Mutating an antibody Fv against an ArsR family regulator

The target is an ArsR family transcriptional regulator from Chloroflexota: MSEYLSDADAITDFAAYPPPVEPAFFNTGVYQALADPKRLAILYALAKRPYHVMALAEELNMPQSTVSRHLRILRQQSLVTKERNGAFITYRLADRRIIQVMEVVRQIMSNLMEKKTAVLQE

The starting Fv, numbered sequentially along each chain: VH: EVKLEESGGGLVQAGGSMKLSCVASGFTSSNYSMNWVRQSPEKGLEWVAEIWIWFLFLATHYAESVKGRFSISRDDSRSTVYLQMNNLRAEDTGIYYCTRFRVVSGERSYYWGQGTSVTVSS VL: DIVLTQSPASLAVSPGQRATISCRPSESLDDDGDYAVNWFQQKPGQPPKLLIYADSKLHSGVPARFTGSGSGTDFSLNIHPMEEDDIAMYFCQQTFEEPPTFGGGTKLEIK

In silico complex, binder last:
């Protein structure tokens, strides 16, 4: 942390962590799709196993139409895929690494809560 | 078997505050969708707020007419969901029901309490 | 928000005849197999009770004389034959998008 205090360290840190220049693949659409607790829960449920919509609705205590709407939003951003197995359509994660991202965020938030609690107890 | 019981209603002046409680019994899961729905002669049934919980995920939603004034919360150790109502208006007058939505084996169930009456005097 | 327009507001039907209640959403609910409309019955002094879910599916313990049908912007509840026990308020509800909304209600009476 102290290495960020000089102009040289600031320049070095910027070069090490430059702003993303990659085009539209990191656009607000992906972040907007992730900015909903019900959609995050869907991703975590799919991390355990694939689901068809009725089973997912039962797992999440949501109407099937609500689940279908959320799955559409997630699929539009390529976060989930659907797969036809005969008469059934099954949804699954497109890339399981999205769960790793969510777990890192959860750990960061947990650590921040611990720091806040320690300060209040002083 | 399963019960929802509302309490905390009564008469209140416009601009005042009131807190409703909904005690749930006969439910074994800590994952749930609980809603407040109100009813008046003028507007009929009107959804007010939702609290939805699936493991560590929590979502709250509010009708536009109550957003910023009402707050839904829970105390799971008491199996109770609350509706804090602030800056009450005459149009908030009605019978307030708590409801619980479930899907079990593809069948939808809506459990309703008996309702608690809220009257906002001008 | 999706507005549900119910008609008629009040309906009187002779015993044994057919009662039909209409529910018209402000936008189409006709999407990829969505089953988004519920029907509730409410008798005086009681909370609403689920009759029909997923447009047309009968809830457990509800008599077969209740049928739900429709799609898109036109949904209906039919009661045939009409019985005295069916005197109540009837509400449709959509769950197609959040927030879930209700129709204005239809008062059903015996003629």
């Amino acid at each position: 942390m102290s290495e960020y205090l000089s102009d040289a360290d600031a320049i070095t840190d910027f070069a090490a962590y430059p702003p993303p220049v990659e085009p539209a693949f990191f656009n607000t659409g992906v972040y907007q799709a992730l900015a909903d607790p019900k959609r995050l829960a869907i991703l975590y449920a799919l991390a355990k196993r694939p689901y068809h919509v009725m089973a997912l609705a039962e797992e999440l205590n949501m109407p099937q139409s609500t689940v279908s709407r959320h799955l559409r939003i997630l699929r539009q951003q390529s976060l989930v895929t659907k797969e036809r197995n005969g008469a059934f359509i099954t949804y699954r994660l497109a890339d399981r690494r999205i769960i790793q991202v969510m777990e890192v965020v959860r750990q960061i938030m947990s650590n921040l809560m611990e720091k806040k609690t320690a300060v209040l107890q002083e | 078997e399963v019960k929802l019981e509302e309490s905390g209603g009564g008469l209140v002046q416009a601009g005042g505050s009131m807190k409703l409680s909904c005690v749930a019994s006969g439910f074994t899961s800590s994952n749930y969708s609980m809603n407040w729905v109100r009813q008046s002669p003028e507007k009929g049934l009107e959804w007010v707020a939702e609290i939805w919980i699936w493991f560590l995920f929590l979502a709250t939603h509010y009708a536009e007419s109550v957003k910023g004034r009402f707050s839904i919360s829970r105390d799971d150790s008491r199996s109770t969901v609350y509706l804090q109502m602030n800056n009450l208006r005459a149009e908030d007058t009605g019978i307030y029901y708590c409801t619980r939505f479930r899907v079990v084996s593809g069948e939808r169930s809506y459990y309703w309490g008996q309702g608690t009456s809220v009257t906002v005097s001008s | 928000d999706i507005v549900l327009t119910q008609s008629p507001a009040s309906l009187a039907v002779s015993p044994g005849q057919r009662a039909t209640i209409s529910c018209r959403p402000s936008e189409s609910l006709d999407d990829d197999g969505d089953y988004a409309v519920n029907w509730f019955q409410q008798k005086p002094g009681q909370p609403p009770k689920l009759l029909i879910y997923a447009d047309s599916k009968l809830h457990s313990g509800v008599p077969a004389r209740f049928t739900g049908s429709g799609s898109g912007t036109d949904f209906s509840l039919n009661i045939h034959p009409m019985e005295e026990d069916d005197i109540a308020m009837y509400f449709c509800q959509q769950t197609f998008e959040e927030p879930p909304t209700f129709g204005g209600g239809t008062k059903l009476e015996i003629k």

All structures and binding effects here are computed predictions, not experimental observations.

1. Problem: Heavy S33 (CDR-H1) grazes target N61, and heavy L58 (CDR-H2) grazes target P37. What do S33D and L58D do? Solution: Predicted affinity decreases. Both aspartates stay marginal, and heavy W52 shifts from packing against target L60 to P37 and M62. The new charges may cost desolvation without finding partners.

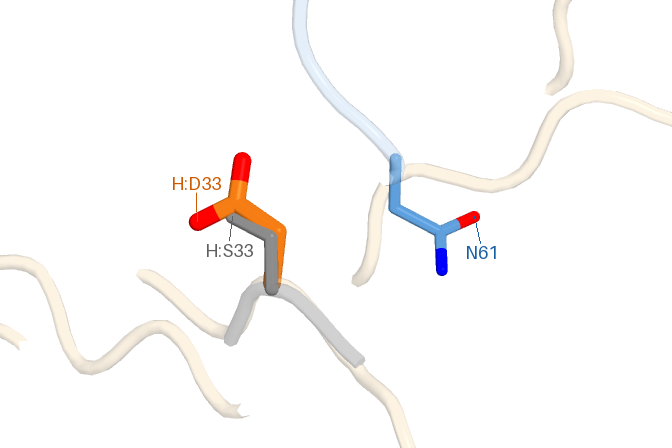
Heavy S33D beside target N61, with the old side chain gray, the new one orange and target residues blue. Only one of the repeated predictions is pictured each time, with dashes for its possible hydrogen bonds; the text goes by what most predictions agree on, which may be fewer bonds.

2. Problem: Heavy S105 (CDR-H3) hydrogen-bonds through its backbone to target E58, and light E98 (CDR-L3) forms a salt bridge with target K38. How do S105P and E98L fare? Solution: The modelled interaction gets weaker. Both bonds disappear, and light L98 only brushes target R69. Proline lacks a backbone NH and leucine lacks charge, so either could be responsible.

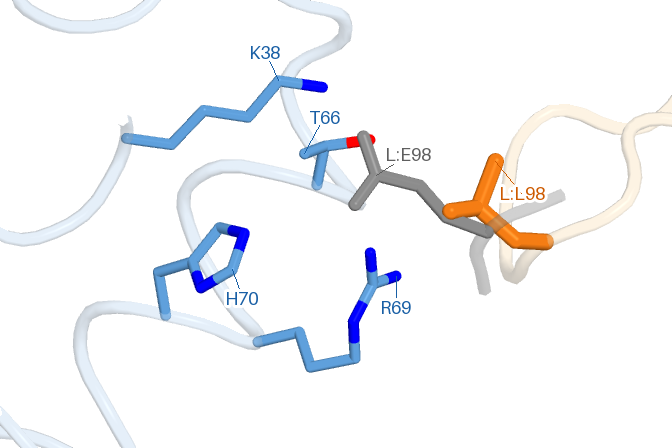
Light E98L with target K38, T66, R69 and H70.

3. Problem: Heavy W54 (CDR-H2) lies against target A41, Y44, A45, E59 and L60 and hydrogen-bonds to E59, while light A36 (CDR-L1) skims target S65. What follows from W54F and A36S? Solution: The pair is disfavored by the calculation. Light S36 stays peripheral, but heavy F54 loses target Y44, A45 and the bonds to E59. Tryptophan's larger ring and NH probably suit this site better.

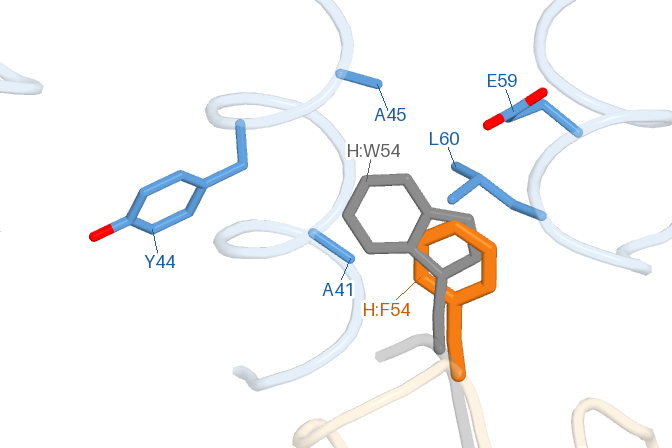
Heavy W54F with target A41, Y44, A45, E59 and L60.

4. Problem: In CDR-H2, heavy F57 rests on target L40, A41 and Y44, and heavy A59 on P37. Light G33 (CDR-L1) grazes target Q64. What happens with F57S, A59L and G33K? Solution: Predicted affinity decreases sharply, and the complex cannot be placed reliably. Lost hydrophobic cover, crowding by leucine or reduced loop flexibility could each contribute.

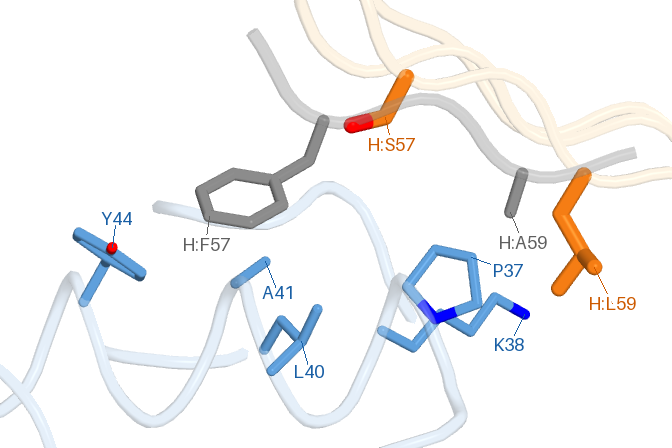
Heavy F57S and A59L with target P37, K38, L40, A41 and Y44.

5. Problem: Heavy L58 skims target P37, heavy R102 (CDR-H3) skims N61, and light F96 (CDR-L3) skims S65 and R69. Do L58Y, R102K and F96Q matter? Solution: Predicted affinity is essentially unchanged, so the starting design remains the current lead. Light Q96 gains a backbone hydrogen bond to target R69, heavy Y58 stays marginal and heavy K102 has no steady contact. These side chains seem to bear little load here.

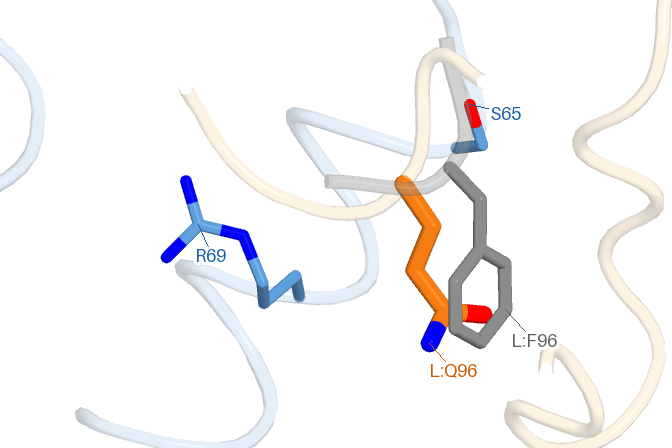
Light F96Q with target S65 and R69.

6. Problem: Heavy W52 (CDR-H2) contacts target K38, A41 and L60, hydrogen-bonding to the L60 backbone. Heavy F55 (CDR-H2) grazes target E59, and heavy F101 (CDR-H3) covers N61, M62 and P63. What of W52Y, F55N and F101V? Solution: They are predicted to impair binding severely, leaving no trustworthy pose. Shrinking these aromatics together may remove too much packing, though no single mutation can be blamed.

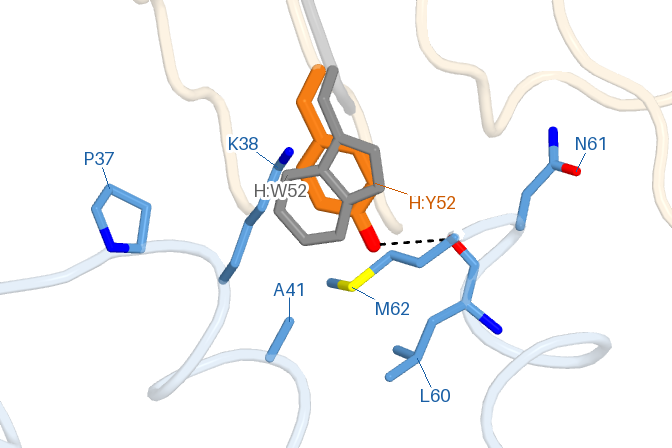
Heavy W52Y with target P37, K38, A41, L60, N61 and M62.

7. Problem: Heavy V103 (CDR-H3) leans on target E58. Light T95 (CDR-L3) contacts target P63 and bonds to S65 through both backbone and side chain. How do V103H and T95M compare? Solution: The modelled interaction holds about level. Heavy H103 makes only glancing contacts, while light M95 keeps the P63 packing and backbone bond, suggesting the threonine hydroxyl is dispensable.

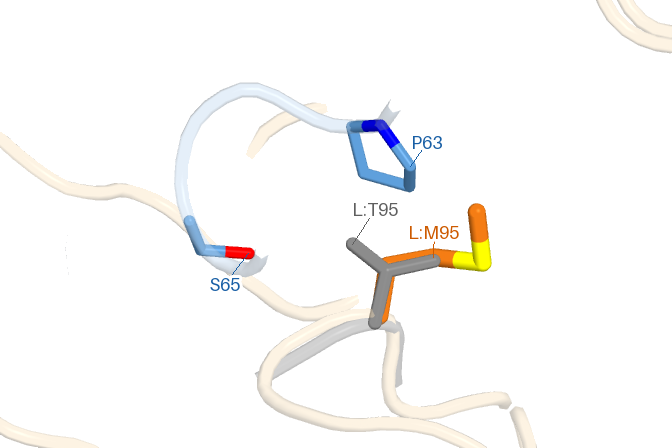
Light T95M with target P63 and S65.

8. Problem: Heavy N31, Y32 and S33 (CDR-H1) all lie at the edge of target N61. What comes of N31R, Y32N and S33K? Solution: The calculation disfavors them. Heavy R31 gains a salt bridge to target E59 and CDR-H3 gains backbone bonds to N61, while heavy W52 trades packing on L60 for M62. These contacts do not readily explain the decline.

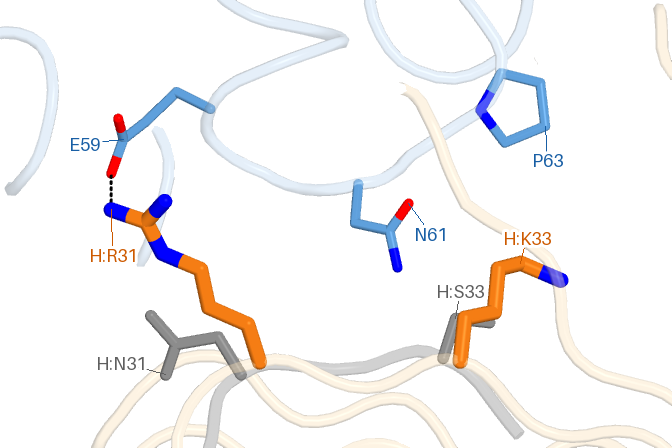
Heavy S33K and N31R with target E59, N61 and P63.

9. Problem: Heavy V103 rests on target E58, and light T95 engages target P63 and S65. What do V103T and T95D bring? Solution: Predicted affinity increases, and this variant becomes the current lead. Heavy T103 still contacts E58. Light D95 keeps P63 and the backbone bond to S65, and light F96 now packs against S65 and bonds to it through its backbone. CDR-L3 may sit more snugly, but neither mutation is tested alone.

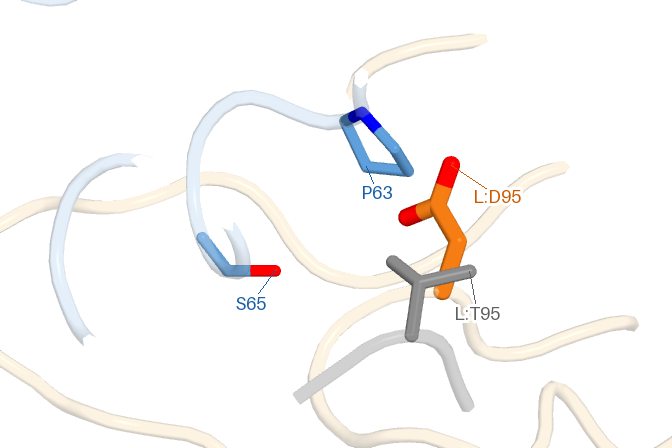
Light T95D with target P63 and S65.

10. Problem: Heavy N31 grazes target N61, and light F96 packs and bonds at target S65. What is the effect of N31Y and F96L? Solution: The calculation is roughly indifferent, and neither is kept. Heavy Y31 bonds to N61, and light L96 contacts S65 and R69, bonding now to R69. Both bonds use the binder's backbone, which may explain why the side chains matter little.

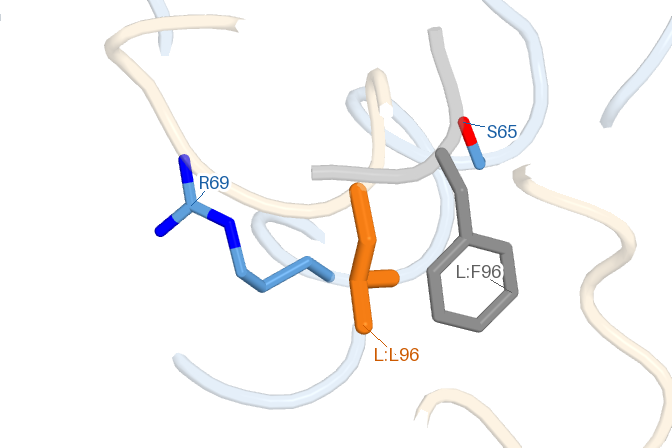
Light F96L with target S65 and R69.

11. Problem: Heavy W52 contacts target K38, A41 and M62 and bonds to the L60 backbone. Heavy S105 bonds to target E58, and light P100 (CDR-L3) has no steady partner. How do W52F, S105K and P100Y fare? Solution: They are predicted to improve binding, and all enter the current lead. Heavy F52 keeps the packing without the hydrogen bond, and heavy K105 keeps the backbone bond. Light Y100 reaches target P63 and hydrogen-bonds to T66, while light F96 adds contacts with T66 and R69. This wider CDR-L3 footprint plausibly outweighs a lost salt bridge between light D31 and target R72.

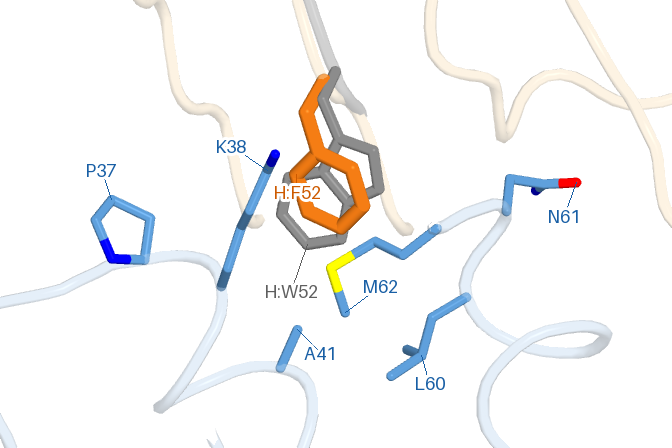
Heavy W52F with target P37, K38, A41, L60, N61 and M62.

12. Problem: Heavy F57 covers target L40, A41 and Y44, heavy G106 (CDR-H3) skims M54 and E58, and light Y100 engages P63 and T66. What follows from F57K, G106S and Y100F? Solution: The modelled interaction gets much weaker, with no dependable pose. Placing a charge on a hydrophobic patch is a likely cause, though losing the tyrosine hydroxyl or glycine's flexibility may contribute.

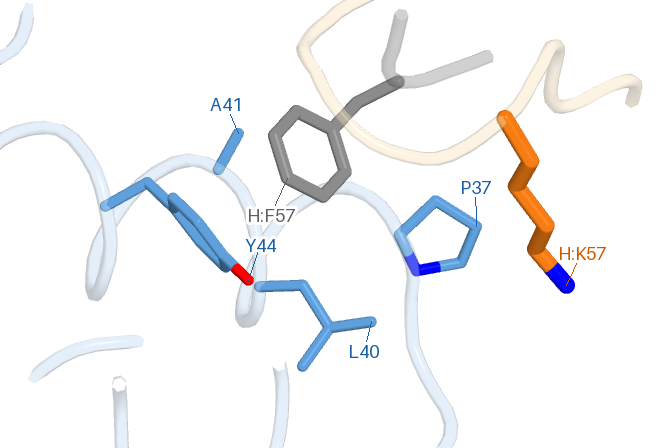
Heavy F57K laid onto the earlier design's pose, with target P37, L40, A41 and Y44.

13. Problem: Heavy F57 sits on that same patch, light D31 (CDR-L1) has no steady contact, and light D95 engages target P63, S65 and T66. What about F57K with D31E and D95I? Solution: Predicted affinity decreases steeply. Light E31 forms a salt bridge with target R72, and light I95 keeps the backbone bonds but not the side-chain bond to S65. Heavy K57 loses the patch and approaches target R106, while heavy W54 loses its bonds to E59. Lost packing and charge repulsion probably dominate.

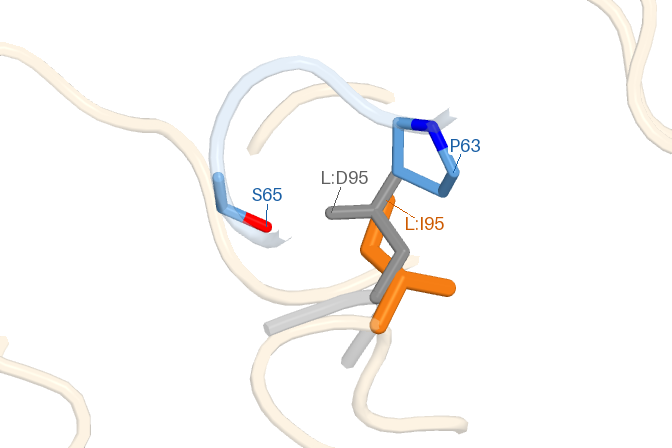
Light D95I with target P63 and S65.

14. Problem: Light D34 (CDR-L1) packs and bonds at target Q64 and S68. Light D95 and F96 span target P63, S65, T66 and R69. What do D34N, D95T and F96L do? Solution: They are predicted to impair binding. Light N34 loses packing on Q64, but the other contacts of these positions persist, and light D31 regains target R72. The contacts give no clear explanation, although removing negative charge near the target's arginines may matter.

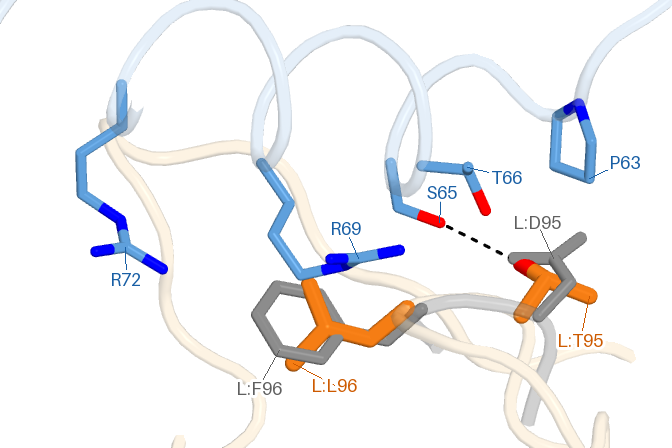
Light F96L and D95T with target P63, S65, T66, R69 and R72.

15. Problem: Heavy F57 lies on target L40, A41 and Y44, and light D31 lacks a steady partner. How do F57I and D31E compare? Solution: Predicted affinity stays about the same, and the current lead stands. Heavy I57 covers the patch and adds target P37, while light E31 remains unengaged. Set beside the serine and lysine variants, this suggests that position 57 needs hydrophobic bulk but no ring.

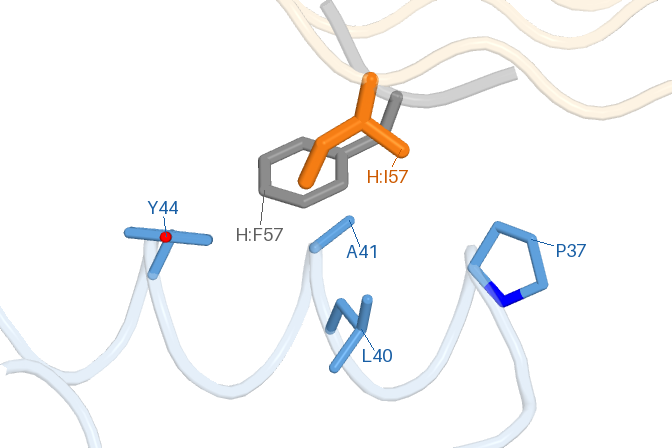
Heavy F57I with target P37, L40, A41 and Y44.

16. Problem: Light D32 (CDR-L1) grazes target Y91, and light D34 bonds to target Q64 and S68. What results from D32L and D34Y? Solution: The modelled interaction is little changed, and neither is adopted. Light L32 rests against target R72, and light Y34 against S68 without the hydrogen bonds. New packing may offset lost polar contacts.

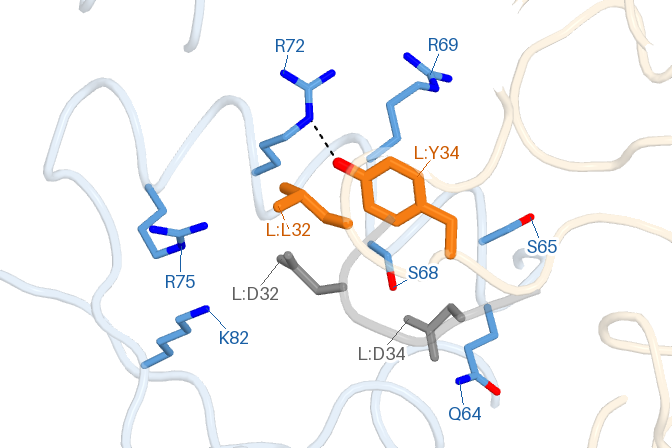
Light D34Y and D32L with target Q64, S65, S68, R69, R72, R75 and K82.

The best design comes from step 11. It carries heavy W52F, V103T and S105K with light T95D and P100Y, and is predicted to bind more strongly than the start, in a confidently modelled pose.

Its sequence: VH: EVKLEESGGGLVQAGGSMKLSCVASGFTSSNYSMNWVRQSPEKGLEWVAEIFIWFLFLATHYAESVKGRFSISRDDSRSTVYLQMNNLRAEDTGIYYCTRFRTVKGERSYYWGQGTSVTVSS VL: DIVLTQSPASLAVSPGQRATISCRPSESLDDDGDYAVNWFQQKPGQPPKLLIYADSKLHSGVPARFTGSGSGTDFSLNIHPMEEDDIAMYFCQQDFEEPYTFGGGTKLEIK

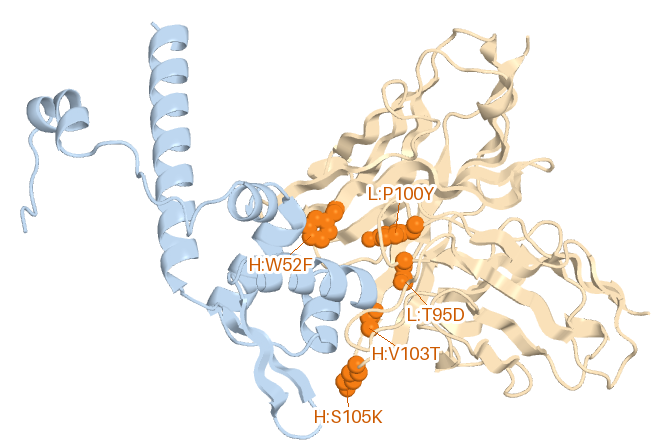
The final complex, with the target pale blue, the binder pale orange and side chains that differ from the start as orange spheres.

The predictions favor hydrophobic cover from CDR-H2 over the helical surface at target L40, A41, Y44 and A45: tryptophan at heavy 54, which also bonds to E59, and phenylalanine or isoleucine at heavy 57. Phenylalanines at heavy 52 and 101 cover target M62, and acids at heavy 50 and light 98 pair with target K38.

Along target P63 to R69, the calculation favors the combination of aspartate at light 95, tyrosine at light 100 and backbone hydrogen bonds from light 95 and 96, whose side chains have some latitude. Disfavored designs include those with serine or lysine at heavy 57, added charge at heavy 33, proline at heavy 105 alongside loss of the light 98 acid, or several smaller residues in place of heavy-chain aromatics. Because mutations come in groups, each of these preferences remains an inference.